Interviewer: The surface this antibody Fv covers is a patch of helices and adjoining loops on mitochondrial Cx9C motif-containing protein 4, from Eurotiomycetidae.

The target sequence is: MGNLKQDLSHEPPCHPRACAIQDCLTKNSYNEDKCQAQIDALYECCNAFYQQQGDQASTVSCPKAGLLRLKMKQRAQAAQGNN

The starting binder is: VH: EVQLVESGGGLVQPGGSLRLSCAASGFTFSESFMNWVRQAPGKGLEWVGEIANKAFSYTTHYAESVKGRFTISRDDSKNSLYLQMNSLKTEDTAVYYCARNLHGYVGKPPSPEDNDPWGQGTTVTVSS VL: DIVMTQTPLSLSVTPGQPASISCKSSQSLHNLFGIQLLNWVLQKPGQSPQRLIYEASKRYSGVPDRFSGSGSGTDFTLKISRVEAEDVGVYYCMQTKGPPTFGQGTKLEIK

Predicted starting complex, target first:
Amino acid sequence: MGNLKQDLSHEPPCHPRACAIQDCLTKNSYNEDKCQAQIDALYECCNAFYQQQGDQASTVSCPKAGLLRLKMKQRAQAAQGNN
Amino acid sequence: EVQLVESGGGLVQPGGSLRLSCAASGFTFSESFMNWVRQAPGKGLEWVGEIANKAFSYTTHYAESVKGRFTISRDDSKNSLYLQMNSLKTEDTAVYYCARNLHGYVGKPPSPEDNDPWGQGTTVTVSS
Amino acid sequence: DIVMTQTPLSLSVTPGQPASISCKSSQSLHNLFGIQLLNWVLQKPGQSPQRLIYEASKRYSGVPDRFSGSGSGTDFTLKISRVEAEDVGVYYCMQTKGPPTFGQGTKLEIK
């Protein structure tokens, strides 16, 4: 997706990346498997948001920090193990 | 208190057109995704279509059975939702409801307010 | 589309006895936040639908505590601990992960 700095500064933070997931899902009959790049892009923005603002911050566009980190760890492990 | 009031139903001939309205109050209409749902006589509930909010570019999405014939629009300044129905068929005969969508795959779904009701519906009859 | 399958389609219950309705989805209903996007709706005779349960297990305001929802992923259940006369109607499960789709409905009657 676009500029991380720009998306992180958006109000609410990371919202453009949530919109990109919605667009992808709409085009693909809500098949998450076809939208993994957009989901990864949101996770990147959300991770940066929590690094900048702390884990107690929130934005409507991001899962809570704990769930985010679990998901990112699982996806990183799957990429290493399955590729 | 959340309120939704549908209007504009009536009797039309096949091939005709009709425009339904839904007046909304008691919640932030402009931030909600909105839906049309219908119920044919003696049948279950069937989703007709949705319209997103401004943040999601007012994107619309339709059930296959109405695609190309029905158009959903909204006017956030009037807290109003619309359904333009063209090329009506007898199988479009139903009670039509508008509903606030708690659709929440991305972003946090809106919190329900009270019962978050459906409206009373408006009846469309398509008959020769 | 996400297909929702309800069982049973009809249920006849003696007043004061429990009732249980099952709903299965063709795909998991949790969102990116881990929230189960499964809802239960009741349509009483001659009335418009009213919402009962959201997020699989949370009751809307004013819904009696004899109604309880449970389940996750693809399998969900609505239970009524003690059926009363005013509970008569058709119960639908509804998913909101994508564009809403409904189960076929379960007609609850008093015998």
């Amino acid at each position: 997706m676009g500029n991380l700095k720009q998306d992180l500064s958006h109000e609410p933070p990371c919202h453009p990346r949530a919109c990109a997931i919605q667009d992808c899902l709409t085009k693909n009959s809500y098949n998450e498997d076809k939208c993994q790049a957009q989901i990864d892009a949101l996770y990147e923005c959300c991770n940066a948001f929590y690094q900048q603002q702390g884990d107690q911050a929130s934005t409507v566009s991001c899962p809570k920090a704990g769930l985010l980190r679990l998901k990112m760890k699982q996806r990183a492990q799957a990429a290493q193990g399955n590729n | 208190e959340v309120q939704l009031v549908e209007s504009g139903g009536g009797l039309v001939q096949p091939g005709g057109s009709l425009r339904l309205s839904c007046a909304a109050s008691g919640f932030t209409f402009s931030e909600s995704f909105m839906n049309w749902v219908r119920q044919a006589p003696g049948k279950g509930l069937e989703w007709v279509g949705e319209i997103a909010n401004k943040a999601f570019s007012y994107t619309t999405h339709y059930a296959e059975s109405v695609k190309g014939r029905f158009t959903i629009s909204r006017d956030d300044s009037k807290n109003s939702l619309y359904l333009q129905m063209n090329s009506l068929k007898t199988e479009d005969t139903a009670v039509y409801y508008c509903a606030r969508n708690l659709h929440g795959y991305v972003g946090k779904p809106p919190s329900p307010e009270d019962n978050d009701p459906w409206g009373q519906g408006t009846t469309v009859t398509v008959s020769s | 589309d996400i297909v929702m399958t309800q069982t049973p389609l009809s249920l006849s219950v003696t007043p004061g006895q429990p009732a249980s309705i099952s709903c299965k989805s063709s795909q998991s209903l949790h969102n990116l936040f881990g929230i189960q996007l499964l809802n239960w709706v009741l349509q009483k005779p001659g009335q418009s639908p009213q919402r009962l349960i959201y997020e699989a297990s949370k009751r809307y305001s004013g819904v009696p505590d004899r109604f309880s929802g449970s389940g996750s992923g693809t399998d969900f259940t609505l239970k009524i601990s003690r059926v009363e006369a005013e509970d008569v109607g058709v119960y639908y499960c509804m998913q909101t992960k994508g564009p809403p789709t409904f189960g076929q409905g379960t007609k609850l009657e008093i015998k």

How do the two meet?

Designer: The structures and binding effects are all computed, not measured, and may be mistaken. H: and L: mark the heavy and light chains, target residues have no prefix, and numbering runs sequentially along each chain.

Initially, H:F56, H:Y105 and H:V106 lie along the helical stretch from A18 to L25. H:H103 and L:P99 meet Y30 in a neighbouring loop, L:K97 forms a salt bridge with E32, and L:F33 covers the loop at S61, C62 and P63.

Interviewer: What does H:H103→F do in CDR-H3?

Designer: The modelled interface stays about the same, so the start remains the running best. Both histidine and phenylalanine rest against Y30, suggesting that either flat ring serves in this pose.

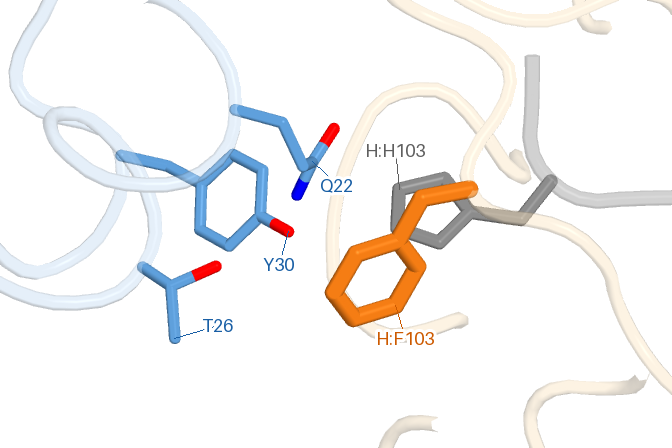
H:H103→F near Q22, T26 and Y30, with the old side chain gray, the new one orange and target residues blue. These views use one predicted model apiece and draw its polar contacts as dashes; the text counts only contacts that most of the models share.

Interviewer: And H:Y105→I, in the same loop?

Designer: The modelled interface improves greatly, making this the running best. Tyrosine lies against I21, L25 and E32 and hydrogen-bonds to E32, whereas isoleucine sits against Q22.

The binder also settles differently. The H:V106 backbone gains a hydrogen bond to Q22, H:H61 meets Y30 and L:L32 meets I21, while L:K97 loses its salt bridge and L:P99 leaves Y30. The smaller side chain probably permits a better overall fit.

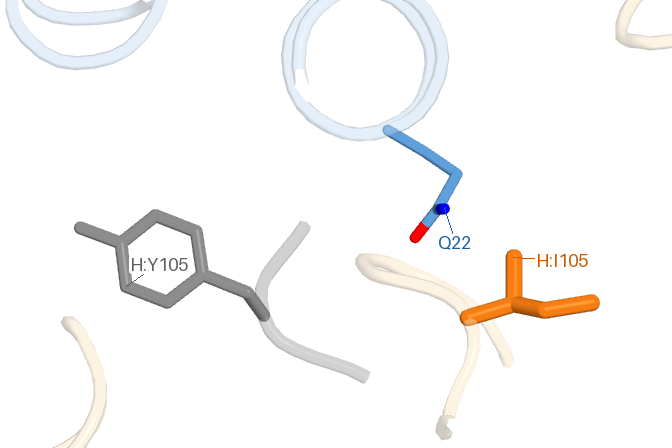
H:Y105→I beside Q22, with the old binder laid onto the new pose.

Interviewer: What about H:A52→R in CDR-H2?

Designer: The modelled interface deteriorates sharply, and alanine stays. It only grazes T26, so there may be little room for a long, charged arginine. The variant cannot be placed reliably on the target, which leaves that explanation a guess.

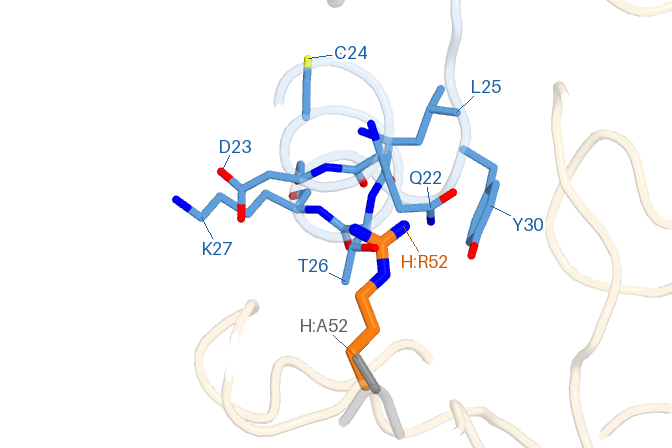
H:A52→R laid onto the earlier design's pose, near Q22 through K27 and Y30.

Interviewer: How does H:I105→S fare?

Designer: With serine, the modelled interface deteriorates. Isoleucine's packing against Q22 dwindles to a faint touch. Since it outperforms both tyrosine and serine, this position seems to suit a medium-sized hydrophobic side chain, and isoleucine is kept.

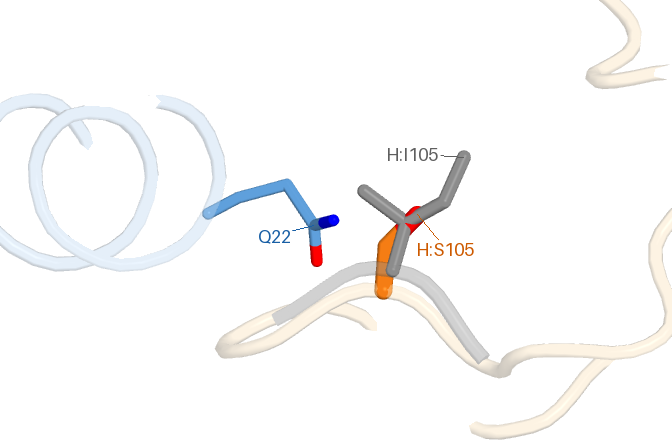
H:I105→S beside Q22.

Interviewer: In CDR-L1, what comes of L:H30→E?

Designer: The modelled interface improves, and the swap joins the running best. Histidine scarcely reaches K71, on a target helix, but glutamate forms a salt bridge with it. Pairing a negative charge with that lysine is the likely benefit.

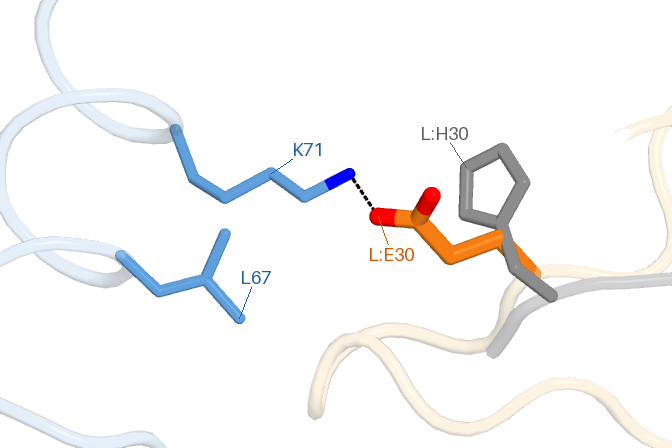
L:H30→E near L67 and K71.

Interviewer: What happens with H:F56→W/H:V106→I?

Designer: The modelled interface deteriorates badly, so neither is kept. Tryptophan adds C19 to phenylalanine's contacts with Q22 and D23. Isoleucine retains A18, I21 and the backbone hydrogen bond to Q22, but no longer packs against Q22, while L:L32 gains I39. Larger side chains may fit this helix awkwardly, though the trial cannot assign the loss to either swap.

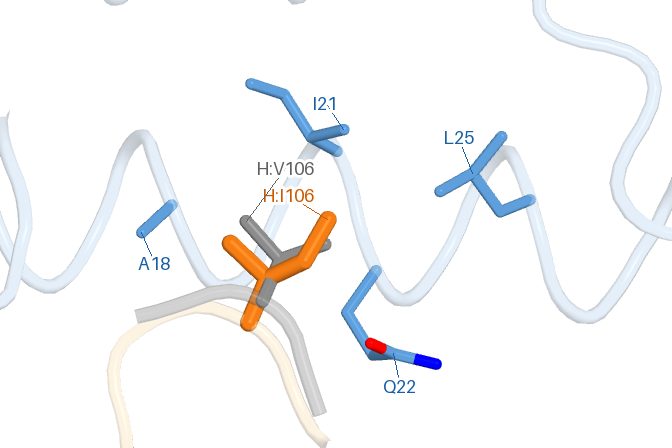
H:V106→I among A18, I21, Q22 and L25.

Interviewer: And H:F56→Y alone?

Designer: The modelled interface is essentially unchanged, and phenylalanine stays. Both rings lie against Q22 and D23, and the added hydroxyl brings no evident benefit. Elsewhere, L:P99 loses its contact with S29.

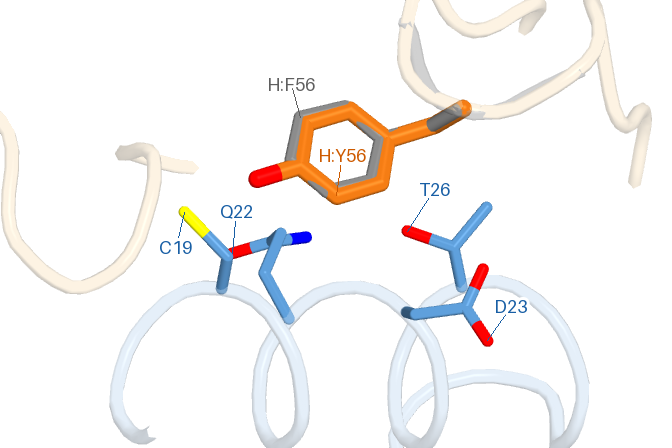
H:F56→Y near C19, Q22, D23 and T26.

Interviewer: What does L:K97→D do in CDR-L3?

Designer: It makes the modelled interface deteriorate, and it is dropped. In the running best, lysine just brushes Y30 and E32, and aspartate brushes only Y30. Putting a negative charge near E32 is plausibly unfavorable.

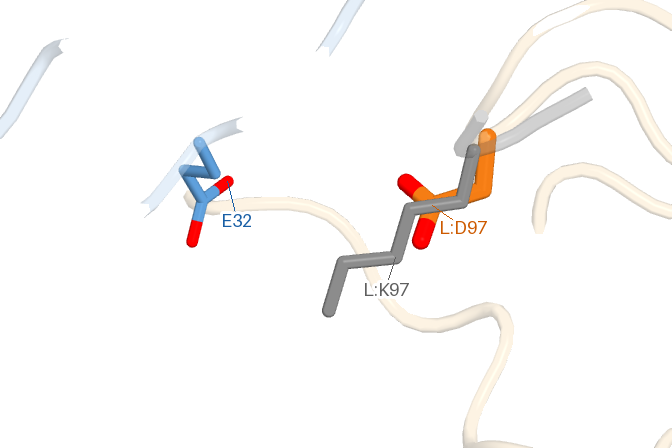
L:K97→D near E32.

Interviewer: How about H:P109→N in CDR-H3?

Designer: The modelled interface holds steady. Asparagine rests against V60 as proline does, so that loop contact apparently does not require proline's ring. The running best keeps proline.

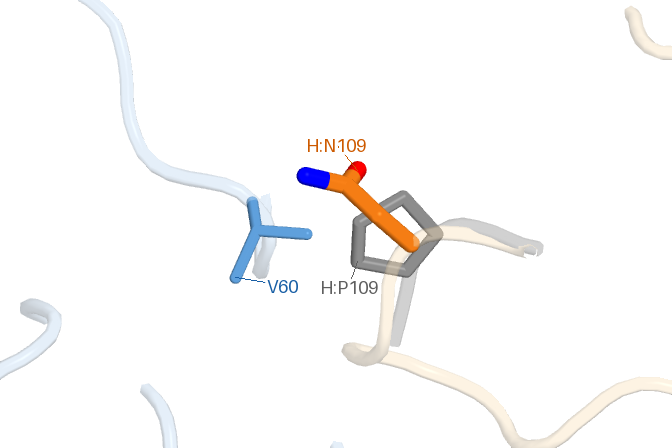
H:P109→N beside V60.

Interviewer: And L:K97→G?

Designer: Here the modelled interface deteriorates, so lysine remains. Like aspartate, glycine keeps a light touch on Y30 and loses E32. Because glycine is uncharged, repulsion cannot explain both results. Lysine may offer a useful attraction to E32 even without a salt bridge, and glycine may also loosen the loop.

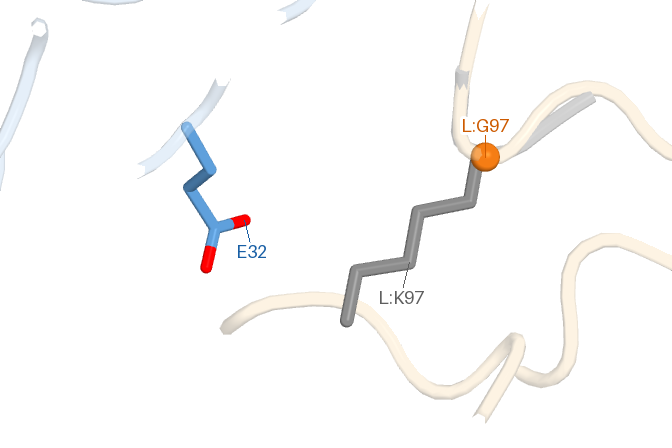
L:K97→G near E32.

Interviewer: What follows from H:T59→S/H:G104→V, in CDR-H2 and CDR-H3?

Designer: The modelled interface comes out about level, and neither swap is carried forward. Threonine lies against T26 and K27, while serine merely skims T26. Valine, like glycine, hardly reaches Q22, and H:V106 stops packing against that residue. The contacts do not explain why these losses cost so little.

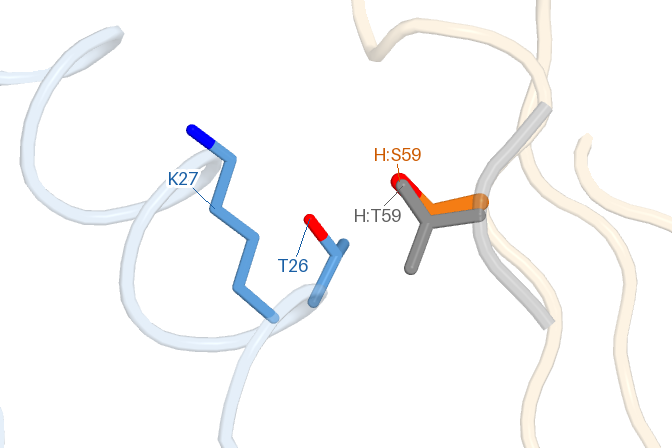
H:T59→S beside T26 and K27.

Interviewer: What about H:H103→F/L:K97→R?

Designer: The modelled interface deteriorates severely, and the pair is discarded. Arginine makes a salt bridge with E32, but phenylalanine gives up Y30 for a marginal contact with Q22. The H:V106 backbone also loses its hydrogen bond to Q22. Meanwhile L:L32 gains I39, L:F33 gains L42, and L:P99 moves from S29 to Y30.

The heavy-chain losses seem to outweigh the light-chain gains. H:H103→F alone is neutral in the starting design, but that pose differs, so neither swap can be singled out.

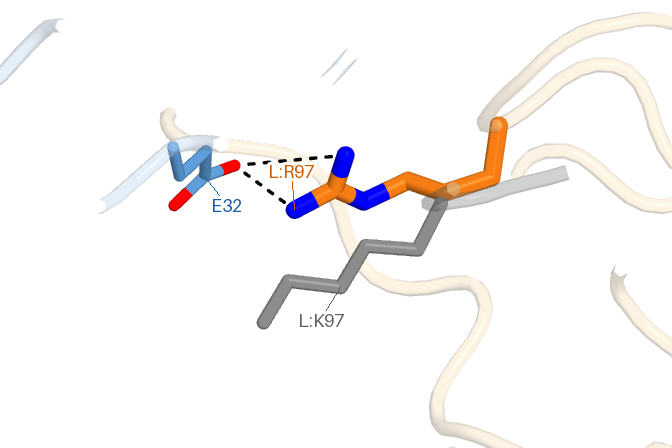
L:K97→R near E32.

Interviewer: In CDR-H1, how does H:F33→V fare?

Designer: The modelled interface deteriorates steeply, so phenylalanine stays. Its ring lightly touches Q22, T26 and Y30, while valine has no consistent contact with the target. H:H61 leaves Y30 to hydrogen-bond with the T26 backbone, and H:F56 also meets T26. The ring may fill space that keeps its neighbours in position.

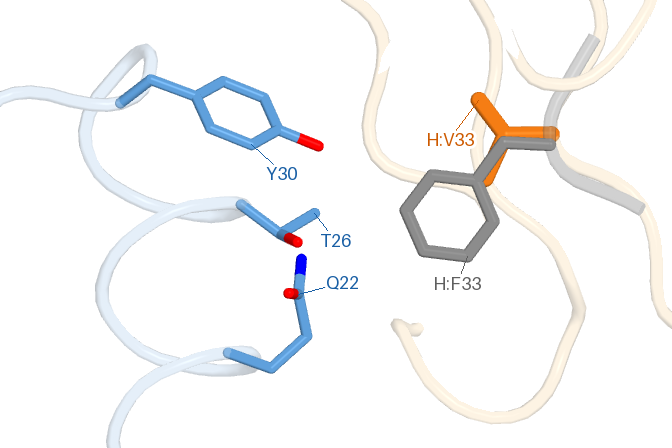
H:F33→V near Q22, T26 and Y30.

Interviewer: And L:G98→P in CDR-L3?

Designer: The modelled interface deteriorates, and glycine is retained. Proline turns a glancing contact with Y30 into close packing, H:E50 also meets Y30, and H:H61 rests against T26 and hydrogen-bonds to its backbone. However, L:E30 loses its salt bridge with K71, and L:P99 leaves S29. A stiffer loop may shift the binder at the expense of that charge pair.

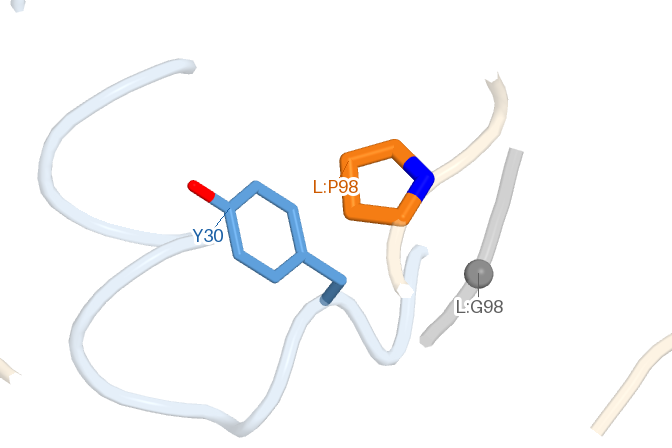
L:G98→P beside Y30.

Interviewer: What happens with H:G104→Y/L:F33→M?

Designer: The modelled interface improves, and both swaps enter the running best. Tyrosine only skirts Q22 and Y30, and flexible methionine covers S61, C62 and P63 as phenylalanine does. Next door in CDR-L1, L:L32 gains packing against E32 and I39 and a backbone hydrogen bond to E32, while H:V106 loses packing against I21 and Q22. Better seating of L:L32 may explain the gain, but the credit belongs to the pair.

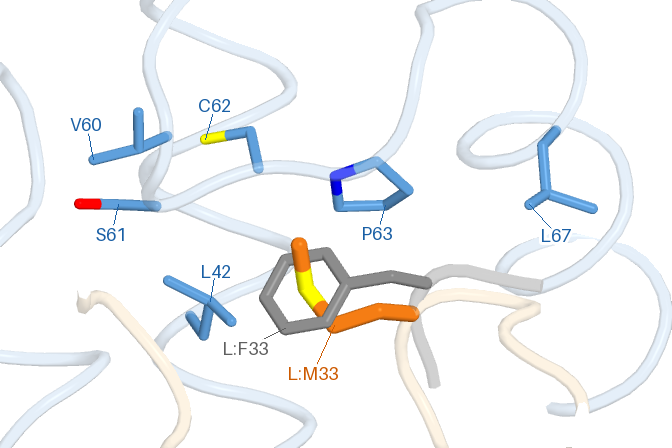
L:F33→M near L42, V60 through P63, and L67.

Interviewer: On that background, what does H:F56→Y do?

Designer: It leaves the modelled interface much as it is, and phenylalanine stays. Tyrosine keeps Q22 and D23 but lacks the contact that phenylalanine now makes with C19. Either ring appears adequate.

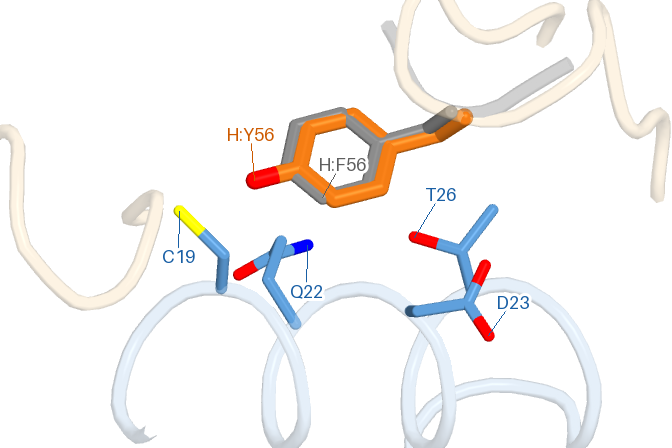
H:F56→Y beside C19, Q22, D23 and T26.

Interviewer: Which design ranks highest overall?

Designer: The one carrying H:G104→Y/H:Y105→I/L:H30→E/L:F33→M. Its modelled interface improves greatly on the start and is predicted with confidence.

Its sequence is: VH: EVQLVESGGGLVQPGGSLRLSCAASGFTFSESFMNWVRQAPGKGLEWVGEIANKAFSYTTHYAESVKGRFTISRDDSKNSLYLQMNSLKTEDTAVYYCARNLHYIVGKPPSPEDNDPWGQGTTVTVSS VL: DIVMTQTPLSLSVTPGQPASISCKSSQSLENLMGIQLLNWVLQKPGQSPQRLIYEASKRYSGVPDRFSGSGSGTDFTLKISRVEAEDVGVYYCMQTKGPPTFGQGTKLEIK

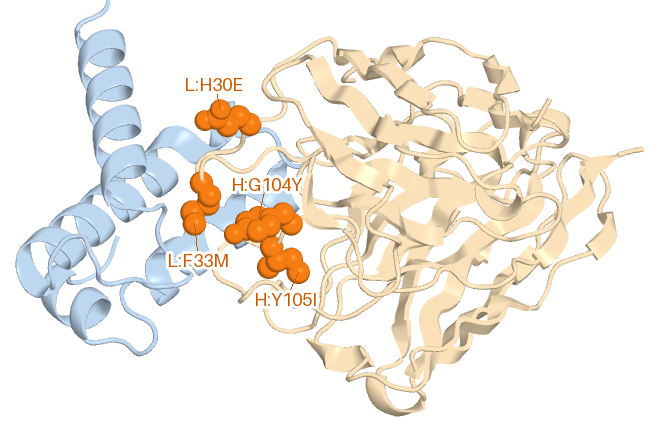
The whole final complex, with the target pale blue, the binder pale orange and side chains that differ from the start as orange spheres.

Interviewer: So what does this target want from a binder?

Designer: Along the helix around Q22, the predictions favor a medium-sized hydrophobic residue at H:105, phenylalanine or tyrosine at H:56, and H:V106 against A18 with its backbone bonded to Q22. Y30 is held by H:H103, framework residue H:H61 and a hydrogen bond from H:E50.

On the light chain, they favor an acidic L:30 facing K71, and L:L32 against I21, E32 and I39, with backbone hydrogen bonds to E32 and Y43. Methionine at L:33 covers the S61 loop and is favored together with tyrosine at H:104.

They also favor keeping H:F33, H:A52, L:K97 and L:G98, however slight their contacts look. Avoid enlarging H:56 and H:106 together, and be wary of new contacts that come at the cost of the Q22 hydrogen bond or the K71 salt bridge.